The surface our binder covers is mostly a face of beta strands, edged by short loops, where polar and charged side chains mingle with aromatic and aliphatic ones. It belongs to the C-terminal domain of beta-galactosidase from Pediococcus pentosaceus.

Here is the target: MDKYSLRDSQIPFENTDAHLSVQVRQDERQKYYFITNYTDNKQIALFKDSYTEMLSGNSLNGSTTLEPYQVIVATKD

And here is our starting binder, a nanobody of 119 residues: EVQLQESGGGLVQAGGSLRLSCAASGRTSSIYFYGWFRQAPGKEREFVAEIIWVIGSTYYADSVKGRFTISRDNAKNTVYLQMNSLKPEDTAVYYCAAKSPLSGEYNYWGQGTQVTVSS

Structure prediction before any mutation:
Amino acid sequence: MDKYSLRDSQIPFENTDAHLSVQVRQDERQKYYFITNYTDNKQIALFKDSYTEMLSGNSLNGSTTLEPYQVIVATKD
Amino acid sequence: EVQLQESGGGLVQAGGSLRLSCAASGRTSSIYFYGWFRQAPGKEREFVAEIIWVIGSTYYADSVKGRFTISRDNAKNTVYLQMNSLKPEDTAVYYCAAKSPLSGEYNYWGQGTQVTVSS
């Protein structure tokens, strides 16, 4: 059932060996990246481009910290 | 910690329509995925439809595309499955399910509701 898993080249952040998982969904408007820190340690995502975090409205560009077990929903600007 | 309660199942003639409801309670979240699965006698449970609460995007099994519609109602914290143009092969127990994006699989399940489509 997990047909939404991504290969490294489709991940929105460049440090693909971080302990972060990505699930992608899309509709007619855009792709939505569900990025999760599945560990009990902070993780850093180094975003390749400019994204917006949909729940908070915050910008995601460059270095972004995800707290333990945090989920963010990213959309590409 | 998510509780799901299905309702709306029943007997319907082929070509008819039926709407299933799934009331969600407990520790729900806008990032959760909600789905409908079904299991016919002697068969494995199969995916029917999914909606992602926060974005409203929907996904369907090929066998139901164009006939079934999954939707949500924020105020009632409820997921629906509108089933149109029903066929005898749609006969099954229908289950509402939920998962967090942290889960690789659906891990919250309702008790199921029987849908029987007579020819």

We number each chain sequentially, without an antibody numbering scheme. Every structure here is computed, and every verdict on binding comes from those models, with nothing measured. Each variant makes one or two swaps in the incumbent, the best design so far, and is compared with it.

## Variant 1: P101I

We begin in the binder's CDR3, with P101I. The starting design has no reliable placement on the target, so we can't say what the proline touches. The variant ranks lower. It has no reliable placement either, leaving no contacts to explain the drop, and we keep the proline.

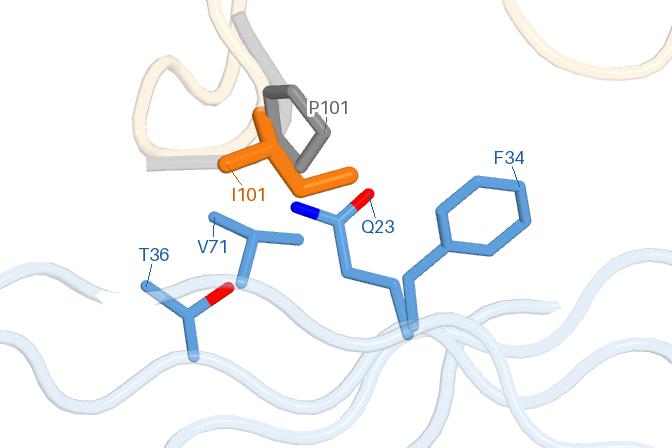
P101I near target Q23, F34, T36 and V71, with the old side chain gray, the new one orange and target residues blue. Throughout, dashed lines are the polar contacts of just the one model drawn; the discussion ignores those that don't recur across predictions.

## Variant 2: K99Q/L102F

Still in CDR3, and still without known contacts, we try K99Q/L102F. This design is predicted to bind far better, and it becomes the incumbent.

Now we have an interface. Binder Q99 hydrogen-bonds to target Q23 and R25, while binder F102 rests against target T36, Y38, Y69 and V71. Plausibly, a neutral amide suits an arginine neighbor better than a positive lysine does, and a phenyl ring suits that partly aromatic patch. The swaps arrive together, so we can't divide the credit.

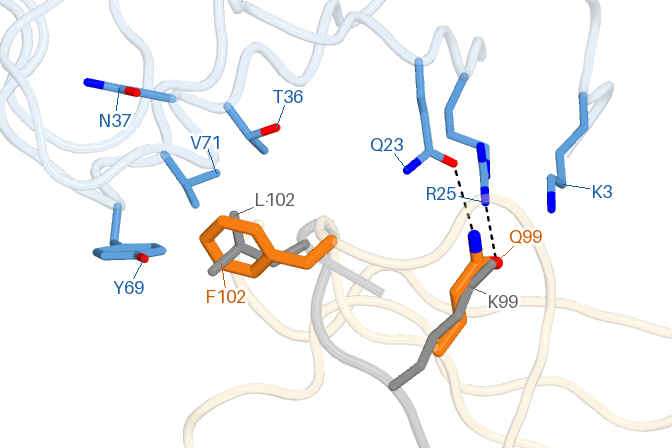
K99Q/L102F, with target Q23, R25, T36, Y69 and V71.

## Variant 3: F33L/Q99F

Binder F33, in CDR1, lies against target R25 and F34, and binder Q99 bonds to target Q23 and R25. We make F33L/Q99F. The result is expected to be a much weaker binder, and the model can no longer place it with confidence. Phenylalanine can't make the amide's hydrogen bonds, and leucine has no flat ring, so either loss could be responsible.

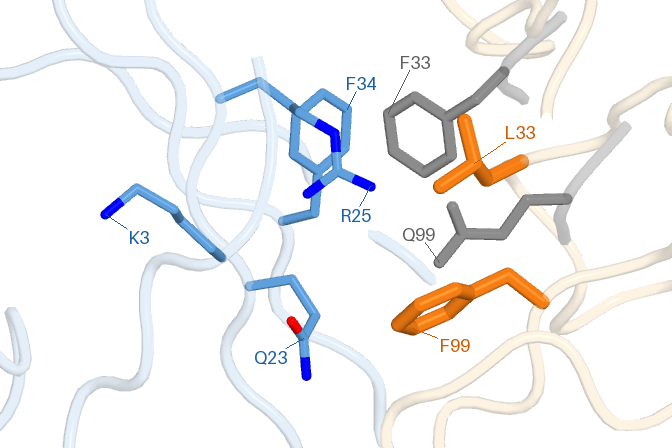
F33L/Q99F, with target Q23, R25 and F34.

## Variant 4: Y59W/P101L

Next is Y59W/P101L. Binder Y59, in CDR2, only grazes target D2 and Q26. Binder P101 touches target T36 and V71, and its backbone hydrogen-bonds to target Q23. The pair is predicted to be strongly deleterious, and the placement becomes uncertain. Removing proline may loosen the loop, or tryptophan may be too bulky.

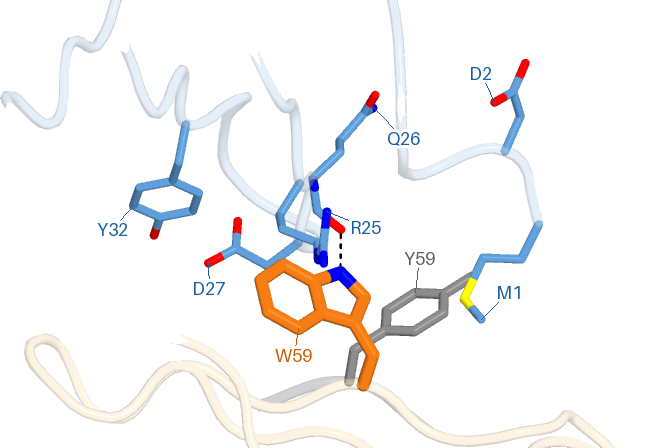
Y59W, with target D2, R25, Q26, D27 and Y32.

## Variant 5: S100R/G104L

S100R/G104L enlarges two small CDR3 residues. Both brush target Q23, and the glycine also brushes target K3. This variant ranks far lower, with no trustworthy docked structure. Perhaps the loop lacks room for large side chains, or needs glycine's backbone freedom.

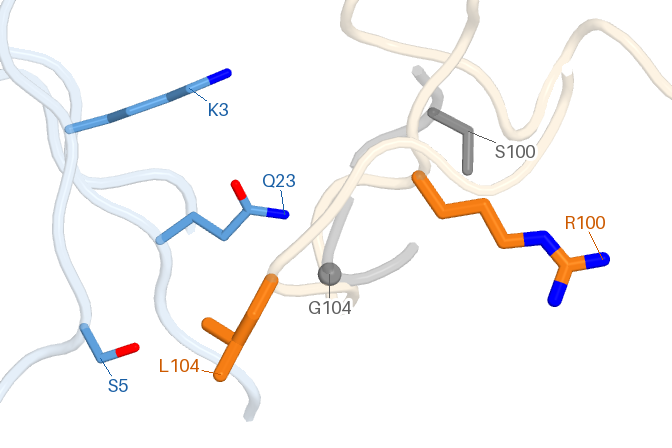
S100R/G104L, with target K3, S5 and Q23.

## Variant 6: I52L/Q99A

Binder I52, in CDR2, sits against target R25 and F34. With I52L/Q99A we rearrange its branching and also remove the amide that bonds to target Q23 and R25. The design is predicted to bind much worse.

Leucine keeps both of isoleucine's partners, while alanine makes no consistent contact. The missing hydrogen bonds are the visible suspect, though leucine's shape may cost something too.

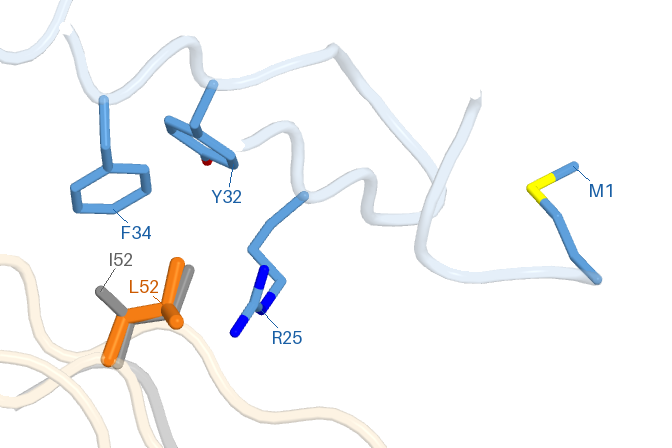
I52L, with target R25, Y32 and F34.

## Variant 7: S100P

Now S100P on its own, at a binder serine that only skims target Q23. The swap is predicted to be highly deleterious, and no dependable binding geometry emerges. So slight a contact hardly explains that. Proline restricts the backbone and removes its NH, which may distort CDR3.

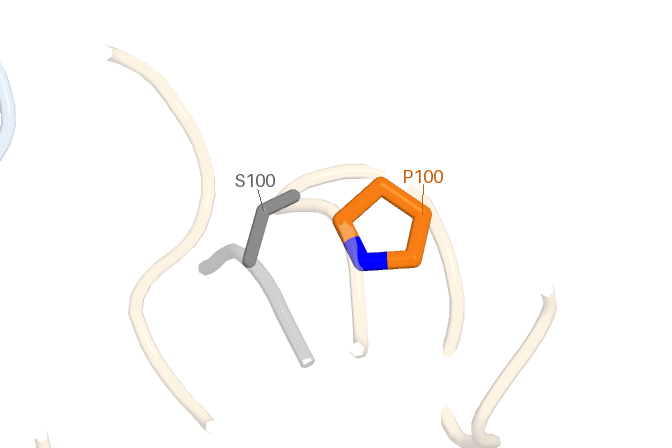
S100P, with no target residue close enough to be drawn.

## Variant 8: F33M

F33M puts a flexible hydrophobic chain in place of the binder ring that meets target R25 and F34. We get a design expected to be a far weaker binder, with no settled position on the target. This single swap suggests that hydrophobicity isn't enough here. An aromatic face can lie against both an arginine and another ring, a job methionine may do less well.

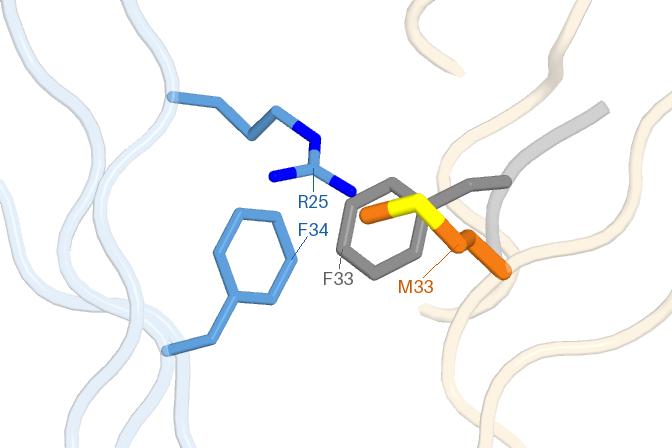
F33M, with target R25 and F34.

## Variant 9: I55V/Q99A

Binder I55, in CDR2, leans on target Y32. I55V/Q99A shortens it by a carbon and again takes away the amide that bonds to target Q23 and R25. The variant ranks lower.

Valine still reaches the tyrosine, but alanine has no lasting partner, and binder S103 loses its backbone hydrogen bond to target Q23. Both designs carrying Q99A fall behind, which suggests that the glutamine matters, although neither tests it alone.

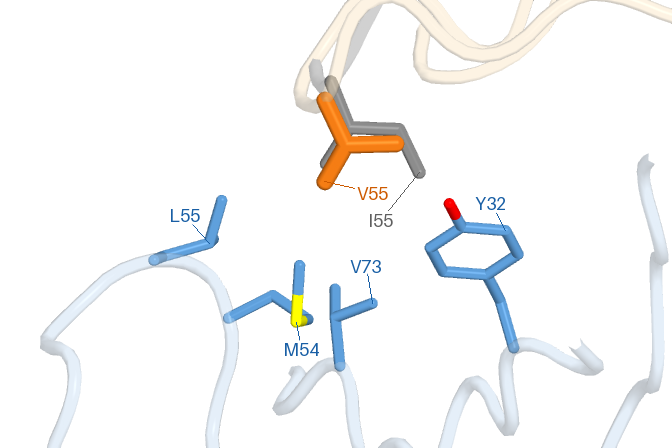
I55V, with target Y32, M54, L55 and V73.

## Variant 10: S57G/Y59F

S57G/Y59F changes two CDR2 residues. The serine hydrogen-bonds to target D27 and Y32 and nestles against the latter, while the tyrosine has only glancing contact with target D2 and Q26. Together the swaps are predicted to be strongly deleterious.

Yet binder F59 now touches target R25, Q26, D27 and Y32, and binder E50 moves up against target R25. Glycine holds on to nothing, so the added contact may fail to repay the serine's lost hydrogen bonds.

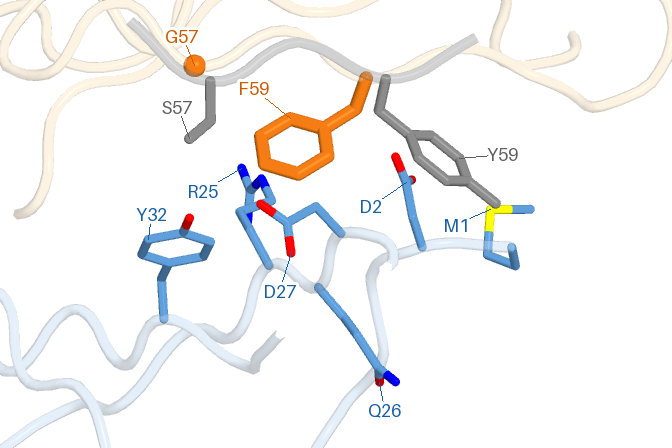
S57G/Y59F, with target R25, Q26, D27 and Y32.

## Variant 11: I55L/G104N

In I55L/G104N, we change the binder isoleucine resting on target Y32 and the glycine lightly touching target K3 and Q23. This one is predicted to bind worse. Leucine keeps the tyrosine contact, and asparagine only grazes target S21 and Q23. The contacts change too little to explain the decline.

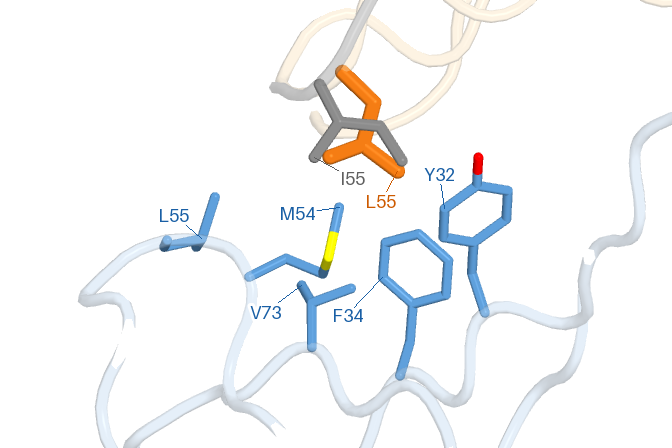
I55L, with target Y32, F34, M54, L55 and V73.

## Variant 12: I55G/G104Y

I55G/G104Y takes the same two positions further, removing the side chain against target Y32 and adding a ring beside target K3 and Q23. It ranks far lower, and the model is unsure where it sits. Lost hydrophobic contact or a crowded CDR3 could each account for that.

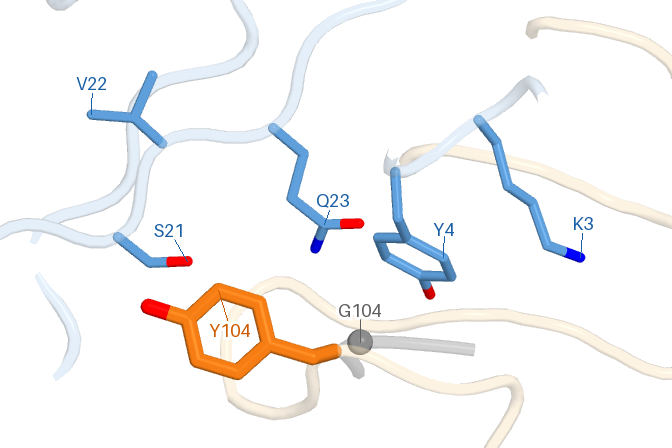
G104Y, with target K3, Y4, S21, V22 and Q23.

## Variant 13: P101N

We return to the binder proline that touches target T36 and V71 and bonds through its backbone to target Q23. With P101N alone, the nanobody is expected to be a much weaker binder, and it has no convincing placement. Isoleucine, leucine and asparagine all appear here in lower-ranked designs, so proline's rigid backbone probably matters beyond its hydrophobicity.

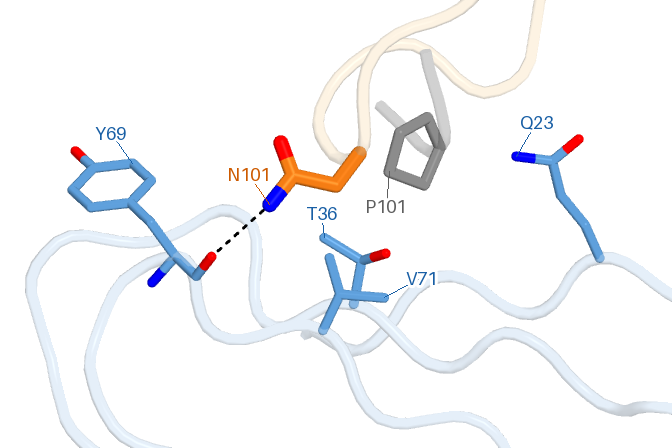
P101N, with target Q23, T36, Y69 and V71.

## Variant 14: Y32F

The binder has its own Y32, in CDR1, lying against target F34 and V71. Y32F removes just its hydroxyl. That is predicted to be highly deleterious.

The ring keeps both partners, but other contacts shift. Binder S57 loses its hydrogen bond to target Y32, and binder F102 leaves target V71. Meanwhile binder E50 and Y59 gain contact with target R25, and the latter with target D27 too. The whole binder may sit a little differently, but the contacts don't show why the hydroxyl matters.

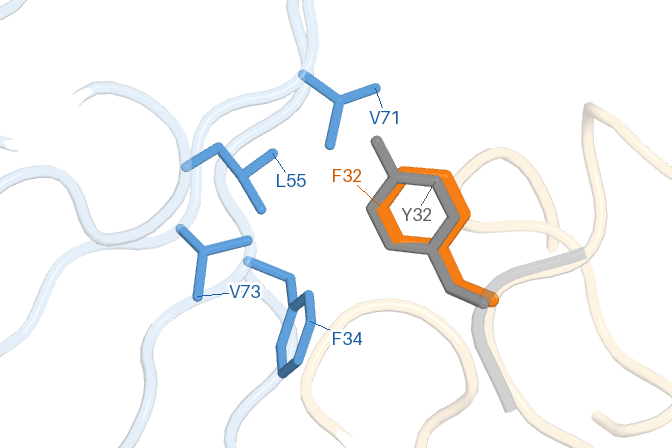
Binder Y32F, with target F34, L55, V71 and V73.

## Variant 15: F33W/I55V

F33W/I55V enlarges the binder ring against target R25 and F34 and trims the side chain against target Y32. The design is predicted to bind better, and it takes over as the incumbent.

Tryptophan keeps both partners and adds target Q23. Valine stays on target Y32, which binder I52 now touches as well. A broader aromatic face is an appealing explanation, consistent with the poor showing of leucine and methionine, but neither swap is tested alone.

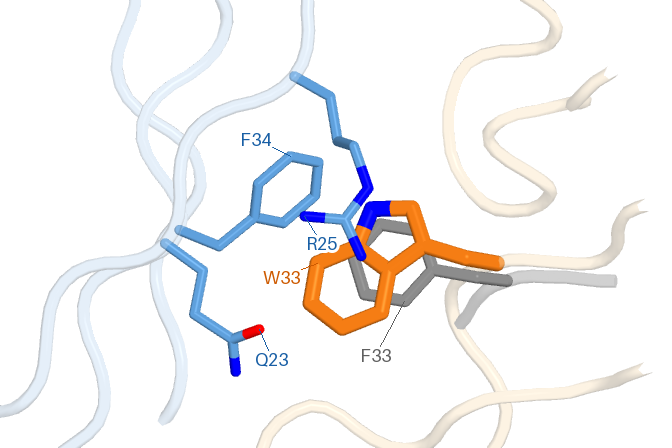
F33W, with target Q23, R25 and F34.

## Variant 16: S57R

In this incumbent, binder S57 lies against target D27 and Y32 and hydrogen-bonds to both. We try S57R, and it ranks lower.

Arginine forms a salt bridge with target D27 and still touches target Y32. However, it gives up the serine's hydrogen-bonding pattern and brings positive charge close to target R29. Those costs may outweigh the salt bridge.

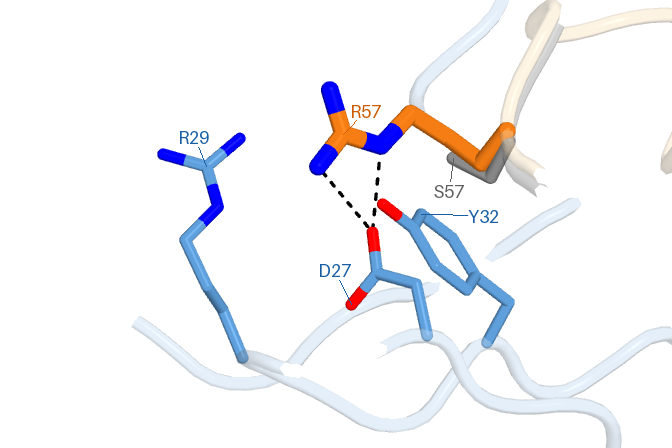
S57R, with target D27, R29 and Y32.

## Variant 17: Y106R

Y106R changes a binder CDR3 tyrosine that has no persistent contact with the target. The variant is predicted to bind far worse, and its position on the target becomes doubtful. Direct contacts offer no explanation, though the tyrosine may support the loop from within the nanobody.

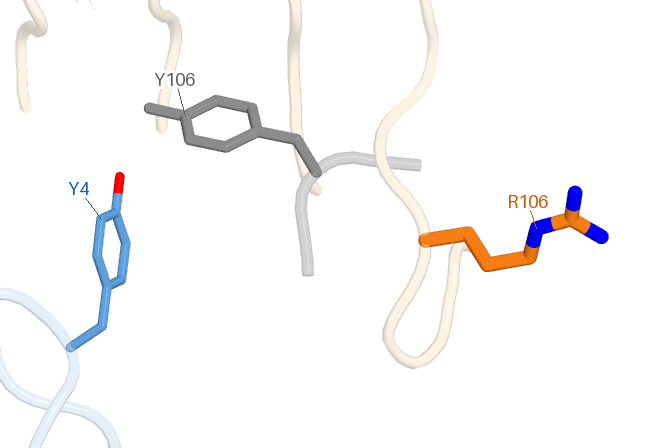
Y106R laid onto the earlier design's pose, with target Y4.

## Variant 18: Y59I

Binder Y59 now rests against target Q26, and Y59I replaces its ring with a branched aliphatic chain. The swap is predicted to be beneficial, giving us a new incumbent.

Isoleucine touches target R25, Q26 and D27, and binder E50 gains close contact with target R25. Binder S57 loses its snug fit against target D27 and its hydrogen bond to target Y32. The compact side chain may let this part of CDR2 settle more favorably around the arginine.

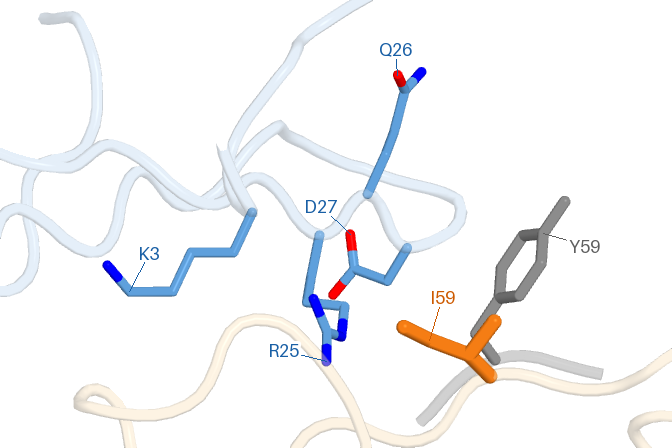
Y59I, with target K3, R25, Q26 and D27.

## Variant 19: E50W

Binder E50, in CDR2, lies against target R25 and forms a salt bridge with it. We make E50W. The result is expected to be a far weaker binder, and the model can't dock it reliably. Tryptophan removes the complementary charge and adds bulk, and both probably hurt beside an arginine already surrounded by binder side chains.

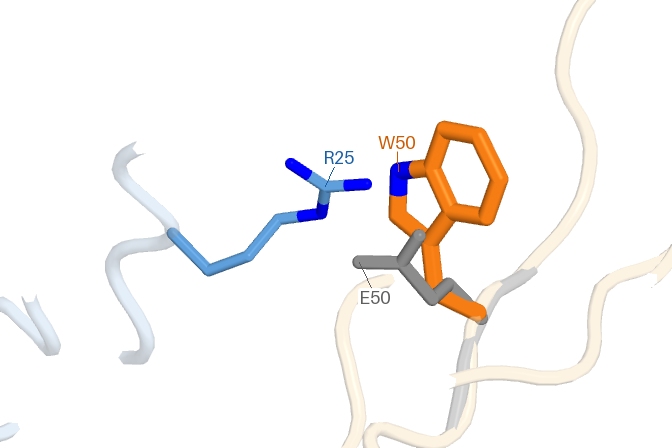
E50W laid onto the earlier design's pose, with target R25.

## What this target wants

The overall best is variant 18, carrying F33W/I55V/Y59I/K99Q/L102F. It ranks far higher than the start, and its modelled interface is confident.

Here is its sequence: EVQLQESGGGLVQAGGSLRLSCAASGRTSSIYWYGWFRQAPGKEREFVAEIIWVVGSTIYADSVKGRFTISRDNAKNTVYLQMNSLKPEDTAVYYCAAQSPFSGEYNYWGQGTQVTVSS

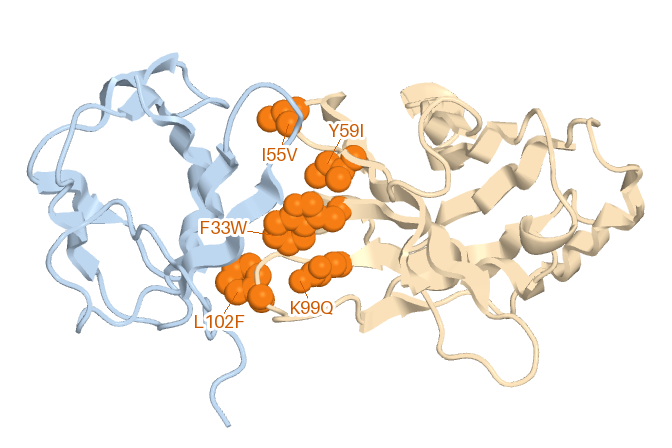
The final complex, with the target pale blue, the binder pale orange and side chains that differ from the start as orange spheres.

The predictions favor a binder built around target R25 and Q23. Binder E50 supplies an opposite charge for the arginine, Q99 offers a neutral amide to both, and W33 lays a broad ring against both and against target F34. Binder I52 and I59 add branched hydrophobic contact around the arginine.

In CDR3, the models favor a rigid proline at binder 101, a serine at 100, a glycine at 104 and an aromatic F102 against target T36, Y38, Y69 and V71. The backbone does part of the work, with binder P101 and S103 bonding to target Q23, and binder G104 to target Y4. In the other loops, they favor binder Y32 against target F34 and V71, a small hydrophobic V55 against target Y32 and M54, and S57 hydrogen-bonding to target D27.

The predictions argue against losing the ring at binder 33, the charge at 50 or the amide at 99, and against putting positive charge near target R29. They also discourage disturbing the small or rigid CDR3 residues, though some of that evidence comes from paired swaps. Finally, they favor keeping binder Y106 and the hydroxyl of binder Y32, even though neither has an obvious partner on the target.